Scientist: An arginine stands at the edge of a largely hydrophobic, helical surface on our target, the ribosomal processing cysteine protease Prp from Mycoplasmatota.

The target sequence is: MIKYHVRKDQAITEVKVSGHANYAKHGEDIVCAAVSTATILTYNALERMGFKDNLNVSVSDGFFHLEVLKPNEFLGYLLDNLEDTLHQLELQYPKYIKYQKEG

The starting minibinder, with 71 residues, is: DDDDDDLDDEEIDELAELFAQIISNMVRLLQKMMKNSKADDEEAKKRIKSLGEVIEDAARTLLRILKRRFQ

Predicted starting complex, target first:
Amino acid sequence: MIKYHVRKDQAITEVKVSGHANYAKHGEDIVCAAVSTATILTYNALERMGFKDNLNVSVSDGFFHLEVLKPNEFLGYLLDNLEDTLHQLELQYPKYIKYQKEG
Amino acid sequence: DDDDDDLDDEEIDELAELFAQIISNMVRLLQKMMKNSKADDEEAKKRIKSLGEVIEDAARTLLRILKRRFQ
């Protein structure tokens, strides 16, 4: 089960995604690949845009954690896009990906 | 490789479709950034160009997936 969480204070301040390296079933491995692609492309775009110092990012196999240290309008657009992509995947594959409410 | 090749043609097609959805969503973002940016905003132009490069790289990867399917 892939889990994702987004924290907001008017704009996204934190994104967590986990479990996207768990390939127990065929349907799960396709969704895991899609989630991994979405997070990696978003991070690559953020880095190319010069937001490396605006962010605190931890990336490993099946784990993506991003915190916003210095907000920016375009940074916000990219994170909103990532949230929308994860939500679209959740609607298509509710058995394999789910929003995790913070506790 | 042979031990881990669980993706058949149908699964490759599904992966390519999901990859295309991700690219499409980034193209929509690119269009939004272009509409919201002033013509003389050089930082916005650089950031729009950077997103375009990421989209291009993703499209090249999608093309490789599709070529594998039809070879």
């Amino acid at each position: 089960m892939i889990k994702y969480h987004v924290r907001k204070d008017q704009a996204i301040t934190e994104v967590k995604v986990s479990g996207h390296a768990n390939y127990a079933k065929h349907g799960e491995d396709i969704v895991c690949a899609a989630v991994s692609t979405a997070t990696i492309l978003t991070y690559n775009a953020l880095e190319r845009m010069g937001f490396k110092d605006n962010l605190n990012v931890s990336v490993s196999d099946g784990f993506f954690h991003l915190e916003v240290l210095k907000p920016n309008e375009f940074l916000g657009y990219l994170l909103d896009n990532l949230e929308d992509t994860l939500h679209q995947l959740e609607l298509q594959y509710p058995k394999y990906i789910k929003y995790q409410k913070e506790g | 490789d042979d031990d881990d090749d669980d993706l058949d043609d149908e699964e490759i097609d599904e992966l390519a479709e999901l990859f295309a959805q991700i690219i499409s969503n980034m193209v929509r973002l690119l269009q939004k950034m272009m509409k919201n940016s002033k013509a003389d905003d050089e930082e916005a132009k650089k950031r729009i160009k950077s997103l375009g490069e990421v989209i291009e790289d993703a499209a090249r990867t999608l093309l490789r997936i599709l070529k594998r399917r039809f070879q």

How does the binder meet that arginine?

Colleague: Its second helix forms salt bridges with the target's Arg48, while its first lies along the neighboring surface. All structures and binding outcomes here are predicted, and none is measured.

Scientist: Each round applies swaps to the best binder so far, the parent sequence. What does N25W do in the first helix?

Colleague: Asn25 hydrogen-bonds to the target's Asp84, Thr85 and Asn81 backbone. With tryptophan, predicted binding is weaker. The binder has no reliable placement, perhaps because a bulky ring cannot fit this polar spot.

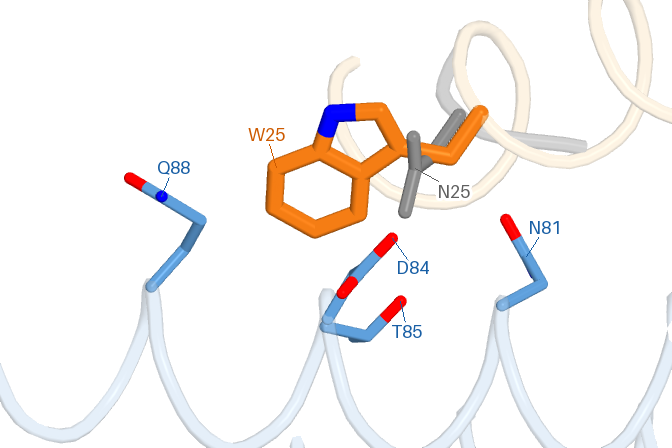
N25W near target Asn81, Asp84, Thr85 and Gln88, with the old side chain gray, the new one orange and target residues blue. Each close-up shows one of several predicted models, with close polar atoms joined by dashes; the description keeps to bonds found in a majority of the models.

Scientist: And M33N, farther along that helix?

Colleague: Met33 rests against the target's Met49, Phe74 and Tyr77. The swap brings a large predicted loss. The pose becomes uncertain, and a short polar amide probably suits those greasy neighbors poorly.

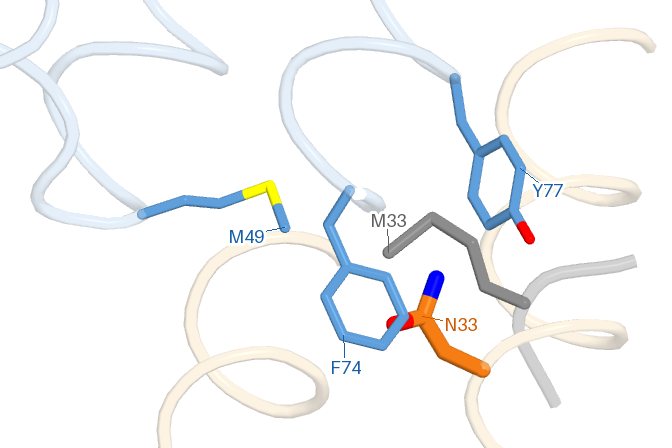
M33N beside target Met49, Phe74 and Tyr77.

Scientist: What about I22M?

Colleague: Ile22, midway along the first helix, sits on the target's Ala34, Thr37 and Ala38. Predicted affinity is much lower. No dependable pose emerges. Both residues are hydrophobic, so this shallow patch may need isoleucine's compact, branched shape.

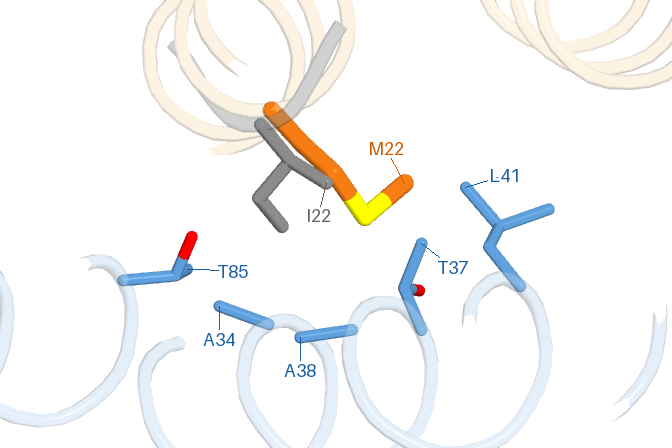
I22M, overlaid on the earlier design's pose, near target Ala34, Thr37 and Ala38.

Scientist: Suppose E14M comes with M33V?

Colleague: Glu14, early in the first helix, touches the target's Ile30 and hydrogen-bonds to its Tyr93, and Met33 lies on the greasy patch. Predicted binding is about the same, so the parent stays. Met14 meets the target's Gly27, Ile30 and Tyr93, while Val33 keeps Phe74 and Tyr77 but loses Met49. Valine may be tolerated because it remains nonpolar.

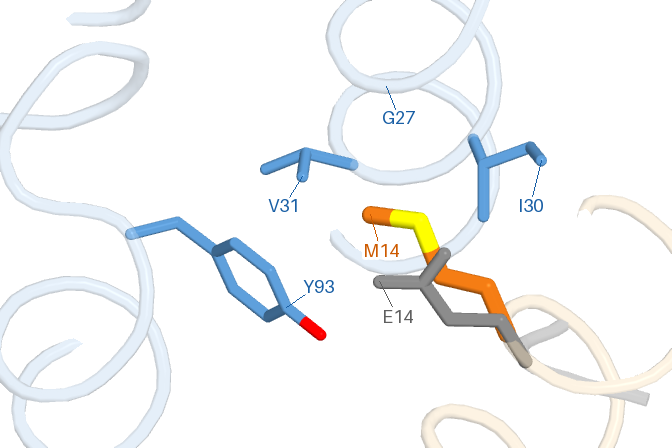
E14M among target Gly27, Ile30, Val31 and Tyr93.

Scientist: How do D6Y and E14R fare?

Colleague: Asp6, in the binder's opening loop, has no lasting target contact, and Glu14 has its bond to target Tyr93. Predicted affinity hardly changes. Tyr6 finds no steady partner, and Arg14 only grazes the target's Ile30, so that bond seems dispensable in this pairing.

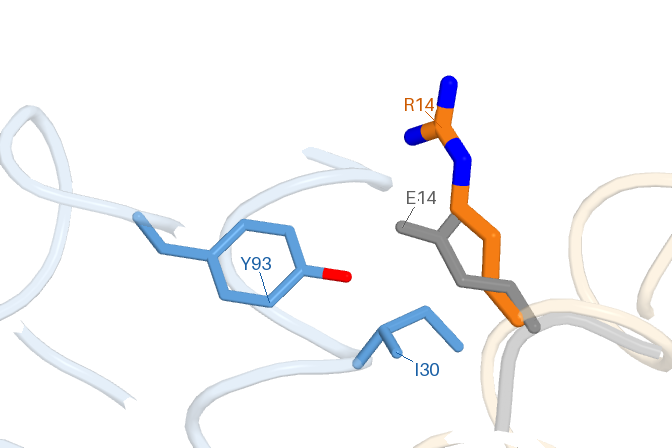
E14R near target Ile30 and Tyr93.

Scientist: What happens with R47Y, in the second helix?

Colleague: Arg47 lies against the target's Met49, Phe51 and Phe74. The swap gives a large predicted gain and becomes the parent sequence. Tyr47 has the same neighbors, but an uncharged aromatic ring probably suits two phenylalanines and a methionine better. Elsewhere, the binder's Asn25 trades its bonds to target Asn81 and Asp84 for one to Gln88.

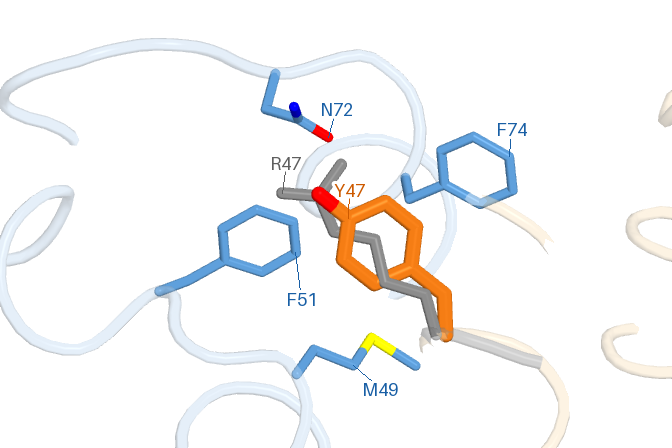
R47Y among target Met49, Phe51, Asn72 and Phe74.

Scientist: And E14R alone, on this parent?

Colleague: Here Glu14 touches the target's Ile30 and Tyr93, hydrogen-bonding to the latter. Predicted binding is much weaker. Arg14 keeps only Ile30, the binder's Lys32 leaves target Tyr77, and its Asn25 regains its earlier bonds. Losing Tyr93 could contribute, but the same loss passed unnoticed alongside D6Y, so the contacts don't settle it.

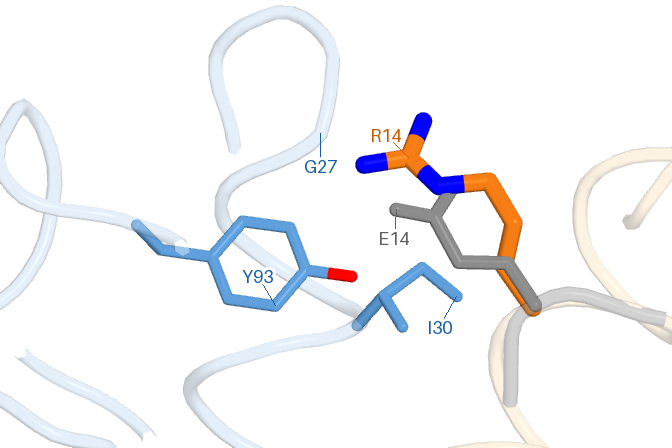
E14R with target Gly27, Ile30 and Tyr93.

Scientist: What about Q21M together with K45Q?

Colleague: Gln21, in the first helix, hydrogen-bonds to the target's Gln88 and Gln92, while Lys45, in the second, has no steady partner. Predicted affinity increases, and both swaps enter the parent sequence. Met21 lies against target Gln88 and Leu89, and Gln45 stays clear. The binder's Glu11 also loses a bond to target His26 and a like-charge encounter with Asp29. Covering Leu89 may be worth more than exposed hydrogen bonds, though neither swap is tested alone.

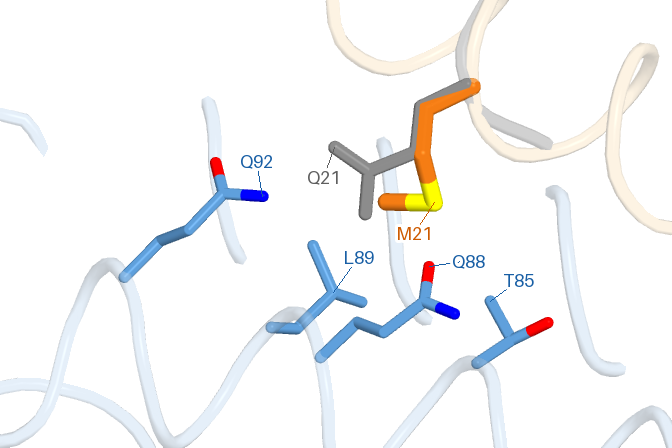
Q21M near target Thr85, Gln88, Leu89 and Gln92.

Scientist: How does L51Q turn out?

Colleague: Leu51, in the second helix, only brushes the target's Ala45, Met49 and Leu78. The swap is computed to be strongly unfavorable. Gln51 brushes the same residues, while the binder's Leu18 loses target Leu89. Those contacts explain little, but an amide may be costly in nonpolar surroundings or unsettle the binder's own packing.

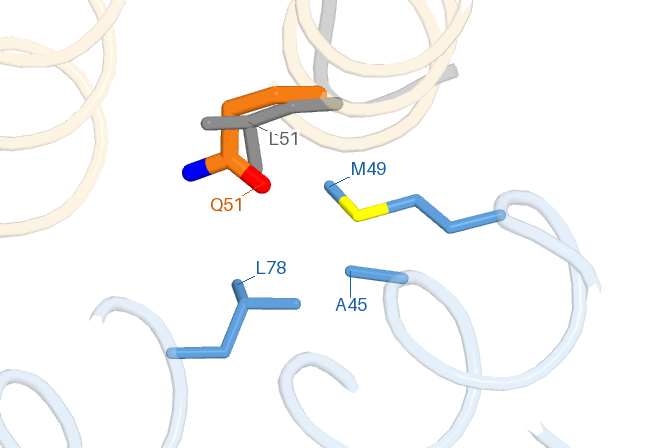
L51Q near target Ala45, Met49 and Leu78.

Scientist: And a round with E14Y and L18F?

Colleague: Both sit in the first helix and touch the target's Ile30 and Tyr93, with Leu18 also reaching Ala34 and Leu89. Predicted affinity decreases sharply. Phe18 keeps those partners, but Tyr14 loses Tyr93. The binder's Leu15 and Ile22 also lose target Ile30 and Ala34, respectively. The rings may crowd the helix, though neither can be blamed individually.

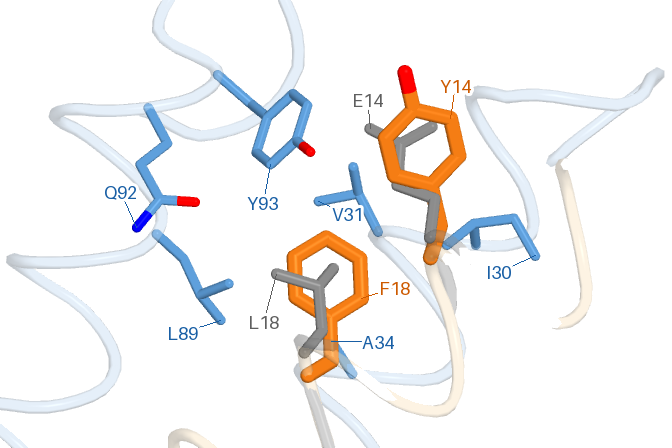
L18F and E14Y near target Ile30, Ala34, Leu89 and Tyr93.

Scientist: What do M26L and S50A do?

Colleague: Met26, in the first helix, touches the target's Leu41. Ser50, in the second, contacts target Arg48 and Met49 and hydrogen-bonds to the Arg48 backbone. The pair is computed to be neutral and is not kept. Leu26 and Ala50 preserve the packing, which suggests that the lost hydrogen bond matters little.

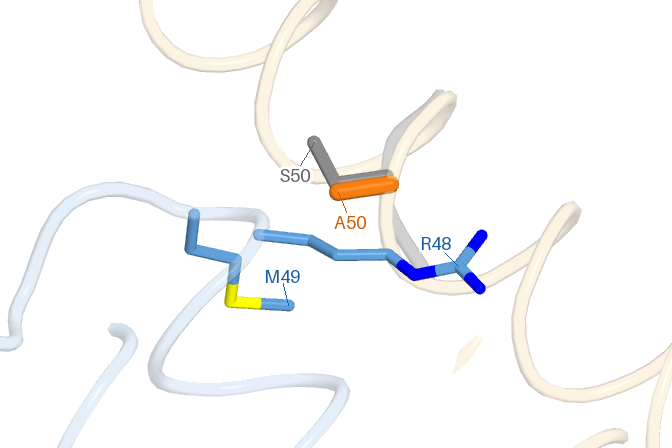
S50A beside target Arg48 and Met49.

Scientist: How about L29F with E53W?

Colleague: Leu29, in the first helix, nestles against the target's Tyr77, Leu78 and Asn81. Glu53, in the second, forms a salt bridge with target Arg48. Together the swaps give a large predicted loss. Phe29 loses Asn81, and Trp53 touches Arg48 without pairing with its charge. The binder's Leu18 and Val54 lose target Ile30 and Leu41, respectively. Added bulk, the missing bridge or both could be responsible.

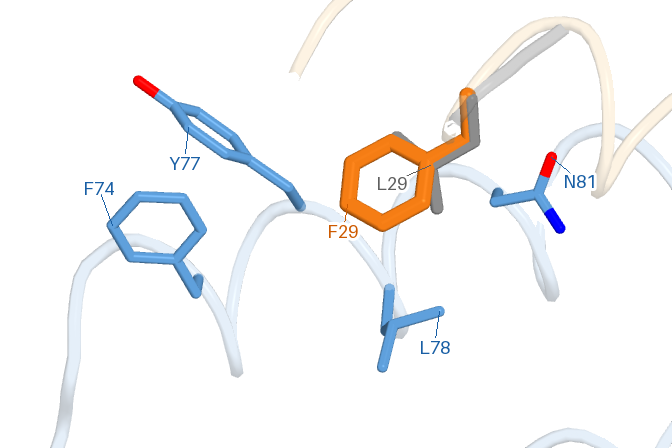
L29F near target Phe74, Tyr77, Leu78 and Asn81.

Scientist: And D2E with Y47L?

Colleague: Asp2, in the opening loop, has no steady partner, while Tyr47 covers the target's Met49, Phe51 and Phe74. Predicted affinity is far lower. Glu2 stays clear, and Leu47 touches the same residues as tyrosine. Given arginine's earlier showing, I suspect this patch prefers a broad aromatic face, although the loop swap isn't ruled out.

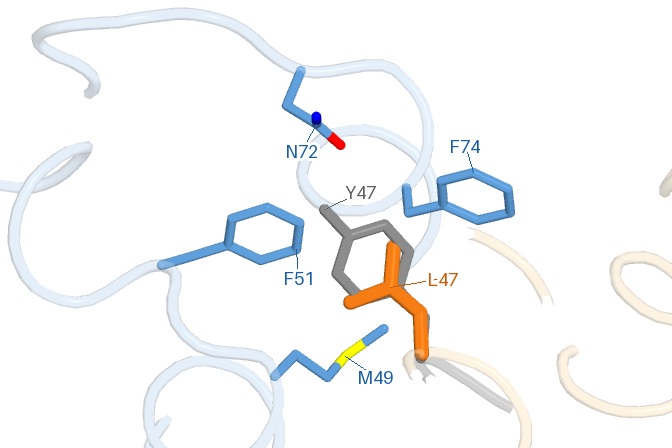
Y47L among target Met49, Phe51, Asn72 and Phe74.

Scientist: What if E14R is paired with S37A?

Colleague: Glu14 contacts the target's Ile30 and Tyr93, and Ser37, in the loop between the binder's helices, skims target Phe74. Predicted binding is essentially unchanged. Arg14 keeps only Ile30, and Ala37 has no lasting contact. The contacts don't explain why this differs from E14R alone on the earlier parent.

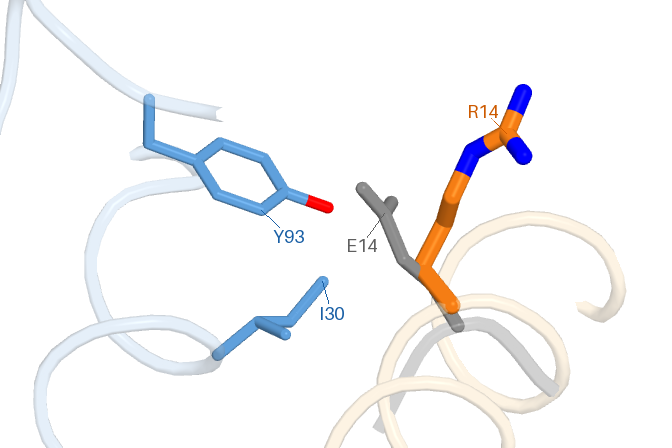
E14R beside target Ile30 and Tyr93.

Scientist: And E14R with L66M?

Colleague: Glu14 has those same partners, and Leu66, late in the second helix, makes no steady target contact. There is no clear predicted gain or loss. Met66 stays off the interface and Arg14 again gives up target Tyr93, a contact this parent can apparently spare.

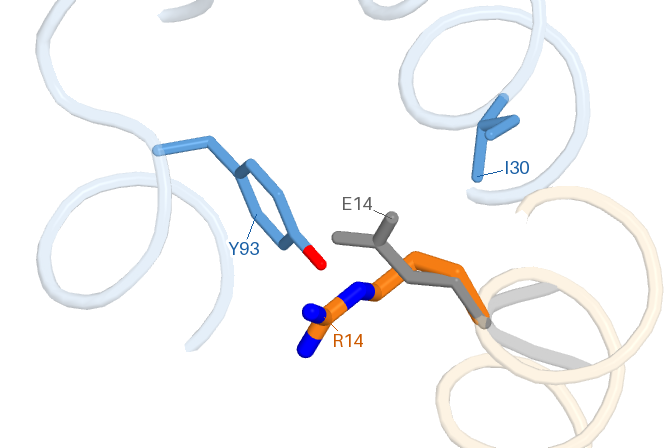
E14R shown with target Ile30 and Tyr93.

Scientist: What comes of D4H with E14K?

Colleague: Asp4, in the opening loop, grazes the target's Lys25, while Glu14 bonds to target Tyr93. Predicted affinity holds about level. His4 brushes target Tyr23 and Asp29, Lys14 only skims Ile30 and Tyr93, and the binder's Leu18 loses Ile30. Both swaps probably lie peripherally enough to be accommodated.

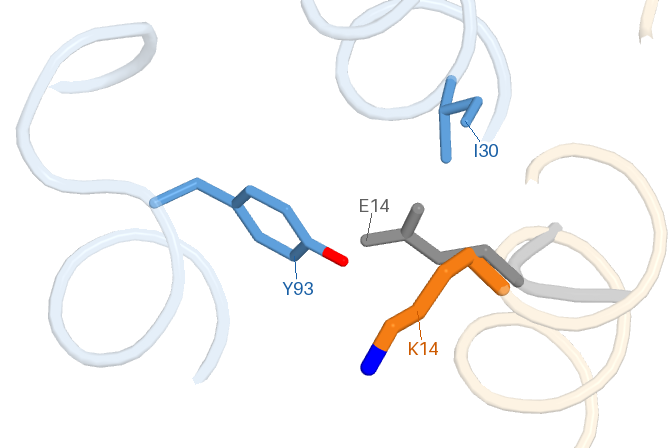
E14K near target Ile30 and Tyr93.

Scientist: And D57E?

Colleague: Asp57, in the second helix, forms a salt bridge with the target's Arg48. The swap is computed to make little difference, so the parent stands. Glu57 keeps the bridge, presumably because the flexible arginine accommodates either length of acid.

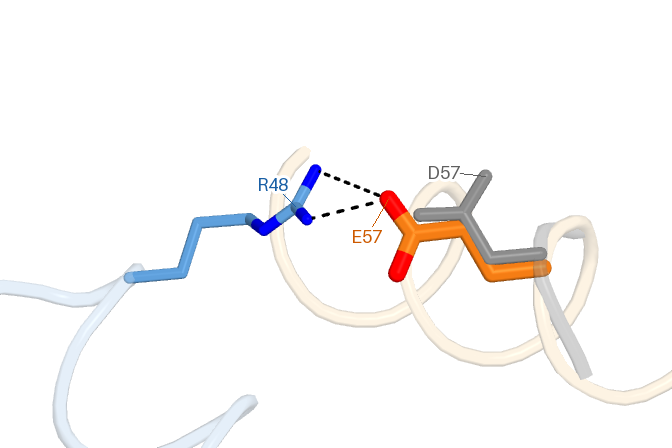
D57E beside target Arg48.

Scientist: Which design comes out best overall?

Colleague: The one carrying R47Y, Q21M and K45Q. Its predicted binding is much stronger than the starting design's, and its interface is modelled with confidence.

Its sequence is: DDDDDDLDDEEIDELAELFAMIISNMVRLLQKMMKNSKADDEEAQKYIKSLGEVIEDAARTLLRILKRRFQ

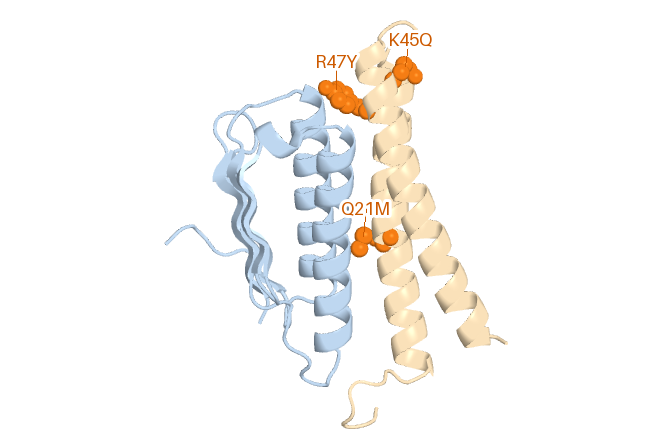
The whole final complex, with the target pale blue, the binder pale orange and side chains that differ from the start as orange spheres.

Scientist: So what does this target want from a binder?

Colleague: The predictions favor well-fitted nonpolar side chains, with polar partners at the edges. The clearest preference is for tyrosine at binder position 47, against the target's Met49, Phe51 and Phe74. Along the first helix, they favor Ile22 over the target's Ala34, Thr37 and Ala38, a small polar residue at 25 near target Thr85 and Gln88, and a nonpolar one at 33 against target Phe74. Methionine at 21, reaching target Leu89, also looks useful, though its evidence comes paired with K45Q.

The best design also packs Leu18 and Leu29 against the target, covers target Leu41 with Met26, Val54 and Ala58, and offers target Arg48 acids at 53 and 57. Either acid serves at 57. Position 14 often tolerates change, but no replacement brings a predicted gain, and arginine alone brings a large predicted loss.

The predictions argue against polar amides at 33 and 51, methionine at 22, tryptophan at 25 and probably leucine at 47. They also discourage paired aromatic swaps at 14 and 18 or at 29 and 53.